A methionine lies exposed on a helix of today's target, an acyl carrier protein from Bacteroidota, with isoleucines beside it and acidic side chains nearby. We are going to follow a nanobody against this surface.

Here is the target: MNNSEKLLNVFSNALGIRKDKVNDQLAYQTFPQWDSISHMVLITELEDAFEIQLNDKDVLQMDTYSNVKSQLQKYNISFD

And here is the starting nanobody: QVQLVESGGGMVQPGGSLRLSCAASGFTGTIYLLSWVRRAPGKGPEWVSTIIVETGTTSYADSVKGRFTISRDNAKNTLYLQMNSLKPEDTALYYCTAFVKEDDRGRERYRLYWGQGTQVTVSS

Computed backbone of the complex, before any changes:
């Protein structure tokens, strides 16, 4: 499973939404299913799926699907 | 062993009040966020409220703003949810959650812990 597909699965599962609802405009607390609790689930699932330790400053920047991708690139995770 | 134990649920008439408690114990890491989440019959989890442990900053779902108040007692390591002006749509199983960062095999990782829940039923 490539990194892009893995990330879509993580978002779909954590937010409880279909993969086709996951796009670069998806935003924390603007999109109803991305609330405080699903955000916490998302963070734990990102660490598990990509086998990384996210630092707190990077997590604070994870407020859109696009920004999550940007922060993960700091951990040598690329998206095609 | 990590434990989150909720209490204070029960049956109440519309317009009534309840106070939920969550006793937290056994945590070895840093607790960042404490939250209440509810699950109504036939529905998925719905976030209710969060308190940031370090700052005391609180936040609420729109559906409960002005009616519910989250708080904690550091001395007793207890989280509370004061629920006023209760409505039938507030009927749900209410969970306490803790978002922590703790050591896992020499590496610090985020973890989300859940209690078993306490039932709140609002009916006339």
């Amino acid at each position: 499973m490539n990194n892009s597909e893995k990330l879509l699965n993580v978002f779909s599962n954590a937010l409880g939404i279909r993969k086709d609802k996951v796009n670069d405009q998806l935003a924390y607390q603007t999109f109803p299913q991305w609330d405080s609790i699903s955000h916490m689930v998302l963070i734990t699932e990102l660490e598990d799926a990509f086998e990384i330790q996210l630092n707190d400053k990077d997590v604070l920047q994870m407020d859109t699907y696009s920004n999550v991708k940007s922060q993960l690139q700091k951990y040598n995770i690329s998206f095609d | 062993q990590v434990q989150l134990v909720e209490s204070g649920g029960g049956m109440v008439q519309p317009g009534g009040s309840l106070r939920l408690s969550c006793a937290a114990s056994g945590f070895t890491g840093t607790i960042y966020l404490l939250s209440w989440v509810r699950r109504a019959p036939g529905k998925g989890p719905e976030w209710v409220s969060t308190i940031i442990v370090e700052t005391g900053t609180t936040s609420y779902a729109d559906s409960v703003k002005g009616r519910f108040t989250i708080s904690r007692d550091n001395a007793k390591n207890t989280l509370y949810l004061q629920m006023n002006s209760l409505k039938p749509e507030d009927t749900a199983l209410y969970y306490c959650t803790a978002f922590v960062k703790e050591d896992d095999r020499g590496r610090e990782r985020y973890r989300l812990y859940w209690g078993q829940g306490t039932q709140v039923t609002v009916s006339s």

Every structure, and every verdict on whether a mutation helps binding, is computed rather than measured. Numbering runs sequentially along each chain, without an antibody scheme. Mutations are always in the nanobody, and each candidate is made from the best design so far, the template.

We begin in CDR3 with Lys101→Tyr. The lysine forms a salt bridge with target Asp56 and a hydrogen bond to the backbone of target Leu54. This variant's predicted engagement with the target fades sharply. No reliable binding arrangement emerges, plausibly because a neutral ring cannot replace the charge pair.

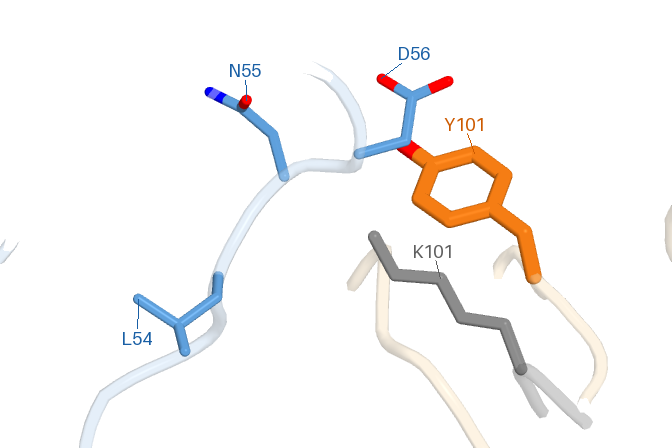
Lys101→Tyr, with the old side chain gray, the new one orange, and target Leu54, Asn55 and Asp56 blue. In every panel, a dashed line is a polar contact in that particular model; the text counts only contacts that most of the models share.

Next is Tyr110→Phe/Arg111→Tyr, also in CDR3. Tyr110 lies against target Ile43, Glu47, Leu54 and Val59, hydrogen bonding to Asp56 and, through its backbone, to Glu47; Arg111 only grazes target Thr44. Against this target, the candidate is predicted to be a far worse binder than the template. Its placement is uncertain. Losing the tyrosine hydroxyl may matter, but we cannot separate the two mutations.

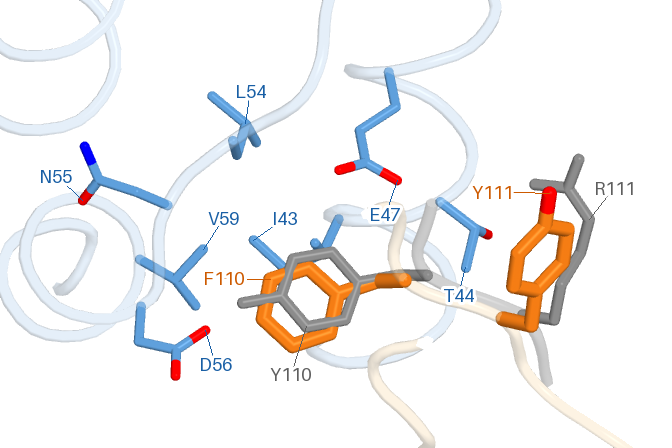
Tyr110→Phe/Arg111→Tyr, with target residues including Thr44, Glu47 and Asp56.

Phe99→Thr changes a CDR3 ring that rests on target Met40 and Ile43. Under this mutation, the modelled interface becomes much weaker. There is no convincing fit, and threonine is probably too small and polar to cover those greasy side chains.

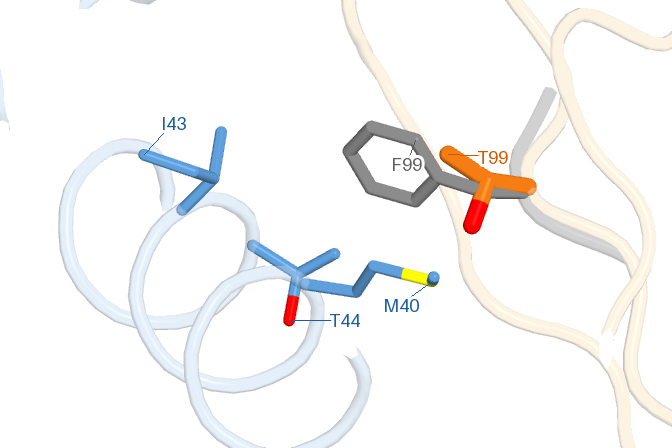
Phe99→Thr, overlaid on the template's pose, with target Met40, Ile43 and Thr44.

Lys101→Val returns to the lysine that holds target Leu54 and Asp56. Engagement is expected to fall steeply. The contacts cannot be read with confidence, but valine, like tyrosine, lacks the positive charge this spot seems to need.

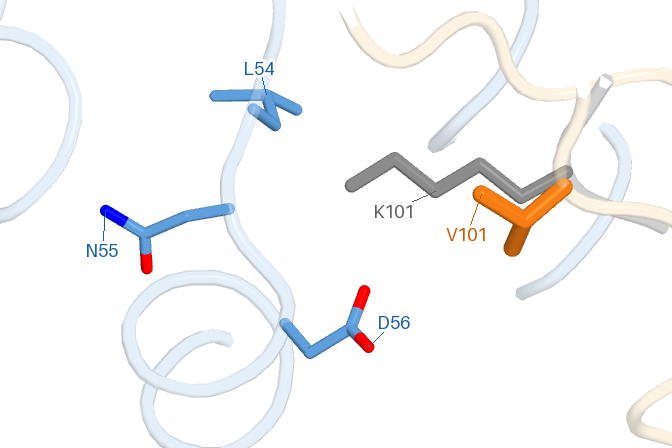
Lys101→Val, overlaid on the template's pose, with target Leu54, Asn55 and Asp56.

Over in CDR1, Leu33→Tyr replaces a leucine that leans on target Met40. The variant is computed to be a much poorer binder than the template. It finds no clear seat, perhaps because the ring needs more room than is available.

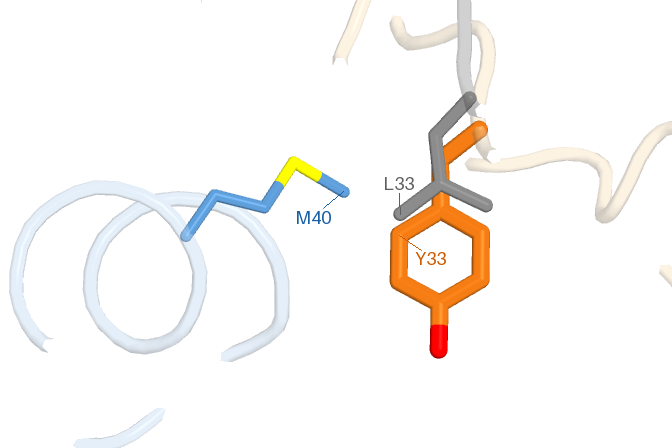
Leu33→Tyr beside target Met40.

Now take Arg107→Ser, in CDR3, where the arginine lies along target Gln53 and hydrogen bonds to it. With serine, the predicted interface becomes far weaker. The complex is poorly defined; presumably serine is too short to reach the glutamine.

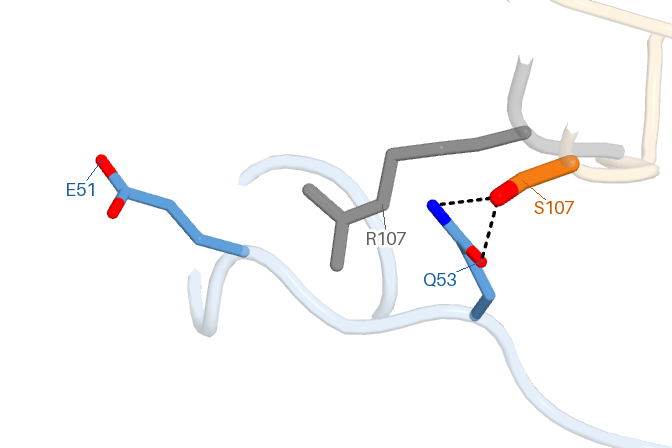
Arg107→Ser with target Glu51 and Gln53.

Arg111→Ser alters, on its own, the arginine that just brushes target Thr44. Modelled engagement drops heavily. No dependable arrangement appears, and so faint an original contact does not explain the loss.

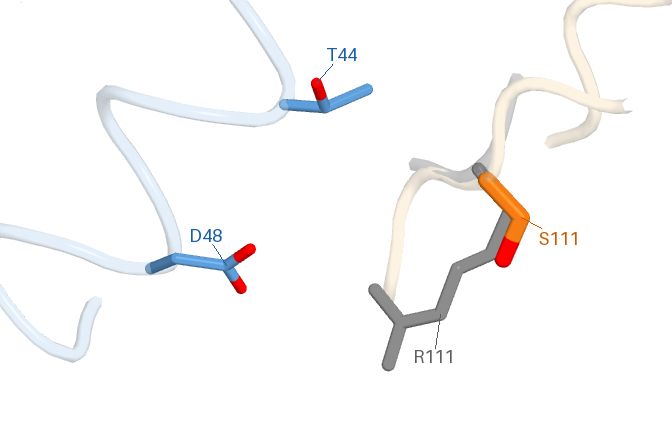
Arg111→Ser, overlaid on the template's pose, with target Thr44 and Asp48.

Arg107→Asn puts an amide in place of the arginine partnering target Gln53. We get a far worse predicted binder, with no settled position on the target. Asparagine can hydrogen bond, so the trouble may be reach or charge. Our template is still the starting nanobody.

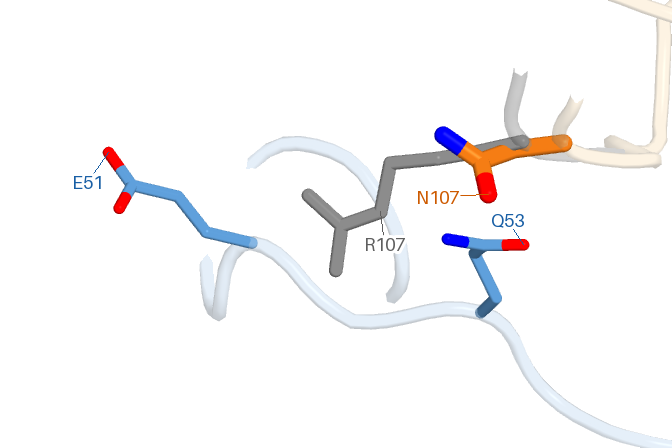
Arg107→Asn with target Glu51 and Gln53.

Tyr32→Lys changes a CDR1 tyrosine that touches target Asp56 and hydrogen bonds to it. Under this mutation, the computed interface becomes stronger. Lys32 forms a salt bridge with that aspartate, and a positive charge likely complements the carboxylate better than a neutral hydroxyl does. This candidate becomes the template.

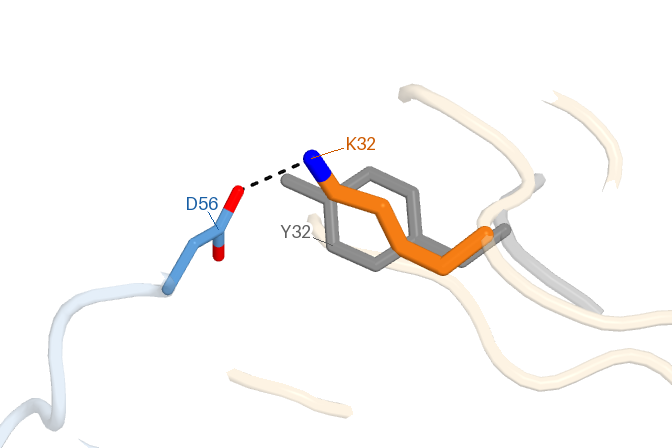
Tyr32→Lys beside target Asp56.

Lys32→Arg/Ser35→Leu changes both the lysine bridging to target Asp56 and a CDR1 serine that scarcely meets target Met40. Predicted engagement fades badly, leaving no trustworthy structure. Arginine keeps the charge, so its shape or the leucine's bulk could be responsible.

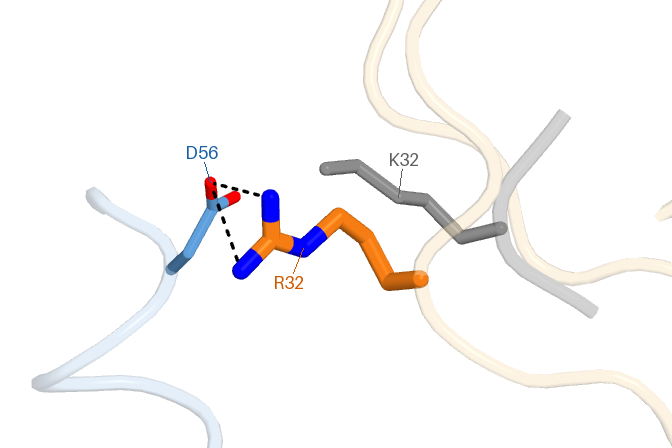
The Lys32→Arg mutation of this pair, with target Asp56.

Ser35→Tyr/Phe99→Val pairs that same serine with the ring covering target Met40 and Ile43. This variant is expected to bind much less well than the template. Where it would sit is unclear. Crowding at nanobody position 35, lost coverage at 99, or both could account for that.

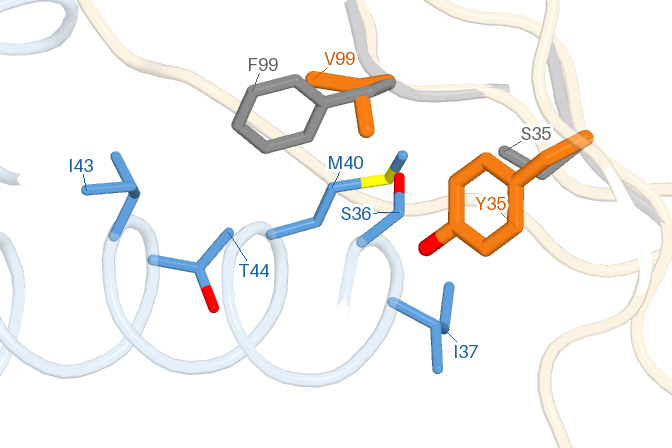
Ser35→Tyr/Phe99→Val, overlaid on the template's pose, with target residues including Ile37, Met40 and Ile43.

Ile31→Val/Ile52→Thr involves residues in CDR1 and CDR2, neither in steady contact with the target. With this pair, the modelled interface becomes stronger. The new residues make no steady contact either, so contacts do not explain the gain, and neither mutation can claim it alone. Both go into the template.

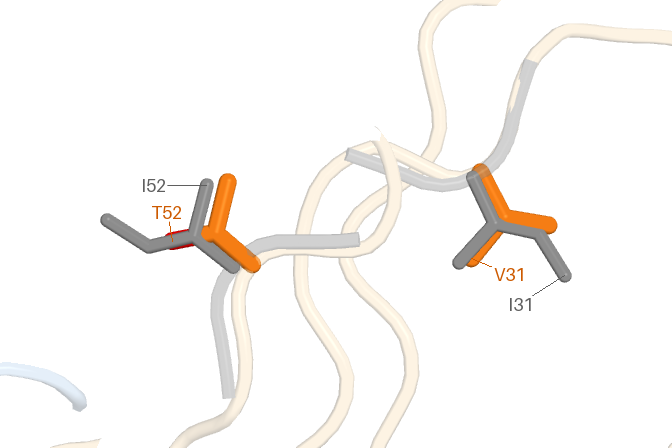
Ile31→Val/Ile52→Thr, with no target residue near enough to draw.

Phe99→Tyr adds a hydroxyl to the ring over target Met40 and Ile43. Computed engagement falls dramatically. The nanobody cannot be placed reliably, which suggests that this hydrophobic contact has no room or partner for a polar tip.

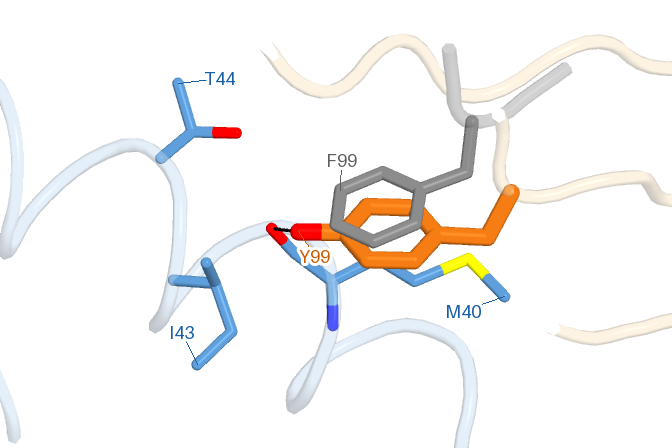
Phe99→Tyr with target Met40, Ile43 and Thr44.

Consider Lys32→Tyr/Thr97→Ile. The lysine pairs with target Asp56, and the CDR3 threonine sits against target Ile37. The prediction is a far worse binder than the template. Tyr32 trades the salt bridge for packing and a hydrogen bond, Ile97 still meets Ile37, and nanobody Glu108 gains a backbone hydrogen bond to target Gln53. Given our earlier comparison at position 32, the lost charge probably contributes, though the isoleucine may add its own cost.

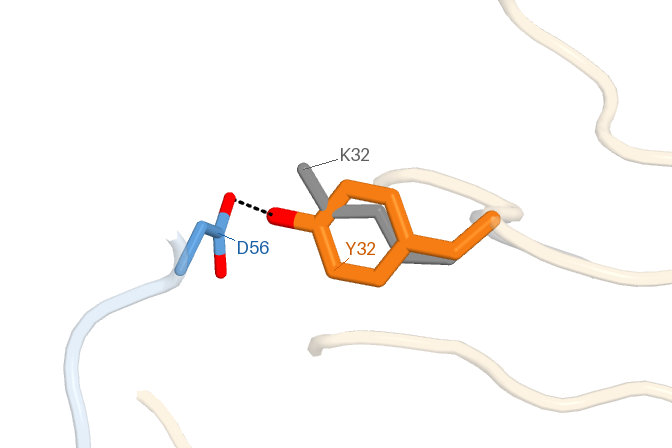
The Lys32→Tyr mutation of this pair, with target Asp56.

Arg107→Phe puts a ring where arginine touches and hydrogen bonds to target Gln53. Under this mutation, the predicted interface becomes weaker. Phenylalanine keeps the packing but loses the hydrogen bond, which may be why it suffers, though less than serine or asparagine do on the earlier template.

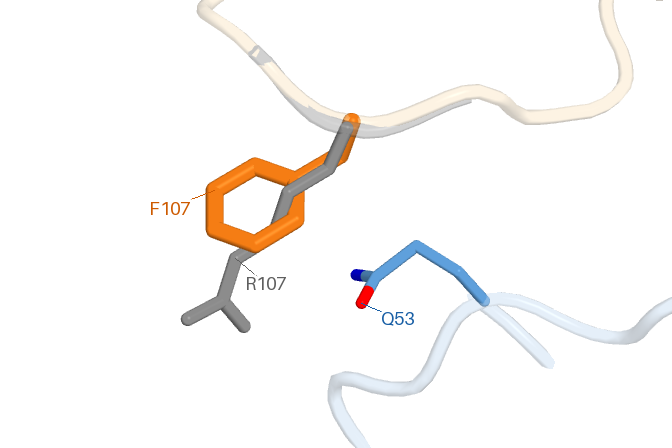
Arg107→Phe beside target Gln53.

Leu33→Ala shortens the CDR1 leucine resting on target Met40. This variant's engagement is predicted to intensify. Alanine hardly reaches the methionine, so added contact is not the explanation; a small residue may let its neighbours settle more comfortably. Ala33 joins the template.

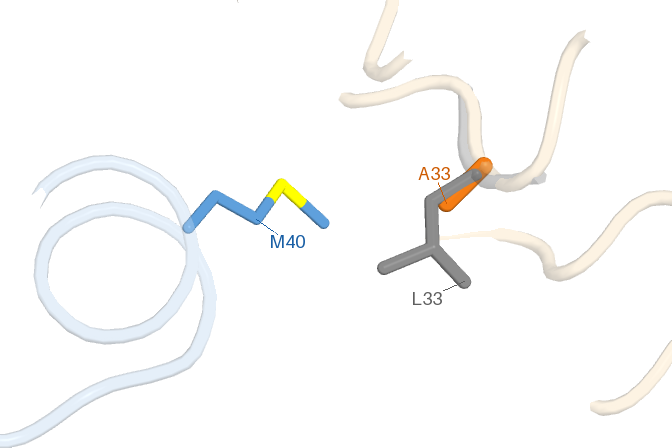
Leu33→Ala beside target Met40.

Ala33→Glu then replaces that alanine at the fringe of target Met40. The candidate is modelled as a much worse binder. Glutamate does press against the methionine, but the hydrogen bond from nanobody Thr50 to target Ser36 disappears. A longer, charged side chain against a nonpolar one plausibly disturbs the fit.

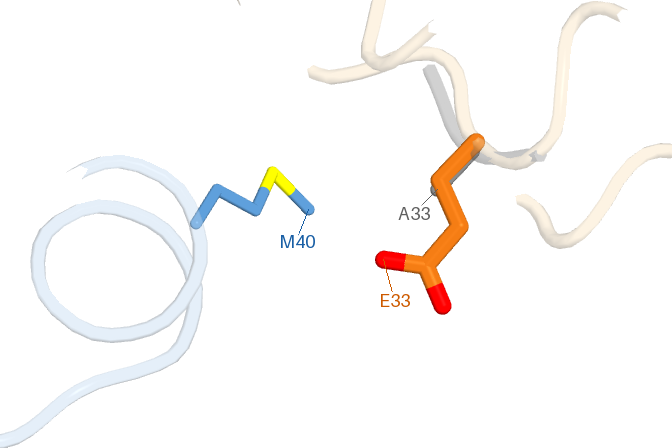
Ala33→Glu beside target Met40.

Arg109→Ala/Tyr110→Arg changes two CDR3 neighbours. Arg109 forms a salt bridge with target Asp48, while Tyr110 spans target Ile43, Glu47, Leu54 and Val59 and bonds to Asp56. With these mutations, the computed interface becomes far weaker, and its geometry is unresolved. Losing either the charge pair or the aromatic packing could be the cause.

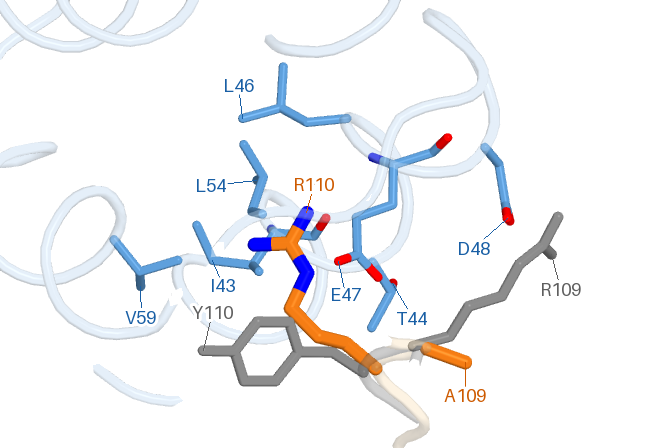
Arg109→Ala/Tyr110→Arg, overlaid on the template's pose, with target residues including Ile43, Glu47, Asp48 and Leu54.

Phe99→Leu offers target Met40 and Ile43 a branched hydrocarbon in place of the ring. Expected engagement declines severely. No firm binding position emerges, so hydrophobicity alone seems insufficient, and phenylalanine's size and flat shape probably matter too.

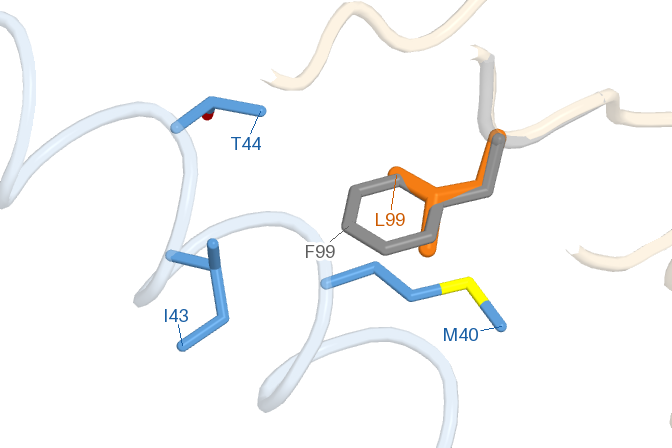
Phe99→Leu, overlaid on the template's pose, with target Met40, Ile43 and Thr44.

The best design overall therefore carries Ile31→Val/Tyr32→Lys/Leu33→Ala/Ile52→Thr. Its interface is confidently modelled, and it is predicted to bind far better than the starting nanobody.

Here is its sequence: QVQLVESGGGMVQPGGSLRLSCAASGFTGTVKALSWVRRAPGKGPEWVSTITVETGTTSYADSVKGRFTISRDNAKNTLYLQMNSLKPEDTALYYCTAFVKEDDRGRERYRLYWGQGTQVTVSS

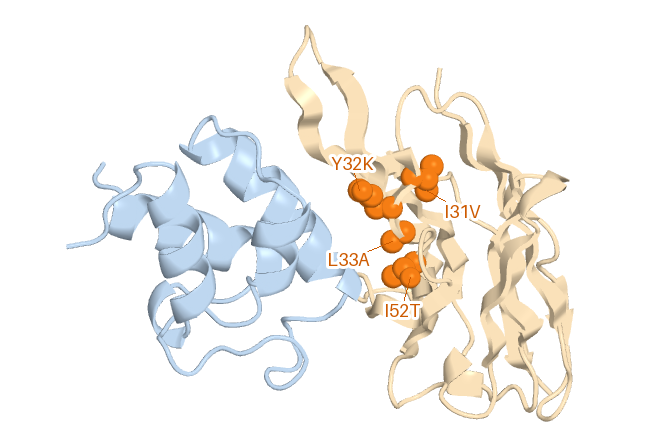
The whole final complex, with the target pale blue, the nanobody pale orange, and side chains that differ from the start as orange spheres.

So what does this target want? The predictions favor a closely fitted hydrophobic centre: nanobody Phe99 over target Met40 and Ile43, and nanobody Tyr110 across target Ile43, Glu47, Leu54 and Val59. The nanobody's Val37, Trp47, Thr97, Leu112 and Trp114 surround target Ile37, while its Thr50 hydrogen bonds to target Ser36.

Around that centre, they favor long, positive side chains on the binder: Lys32 and Lys101 for target Asp56, Arg109 for target Asp48, and Arg107 against target Gln53, although that last contact is packing alone in the final model. They also prefer a small alanine at binder position 33 and, for reasons the contacts leave open, Arg111 and the Val31 and Thr52 pair.

By the same predictions, avoid removing the positive charges facing target Asp56, shortening binder Arg107, or putting a bulky or acidic residue at binder position 33. And be wary of replacing Phe99, where even tyrosine and leucine are computed to cost a great deal.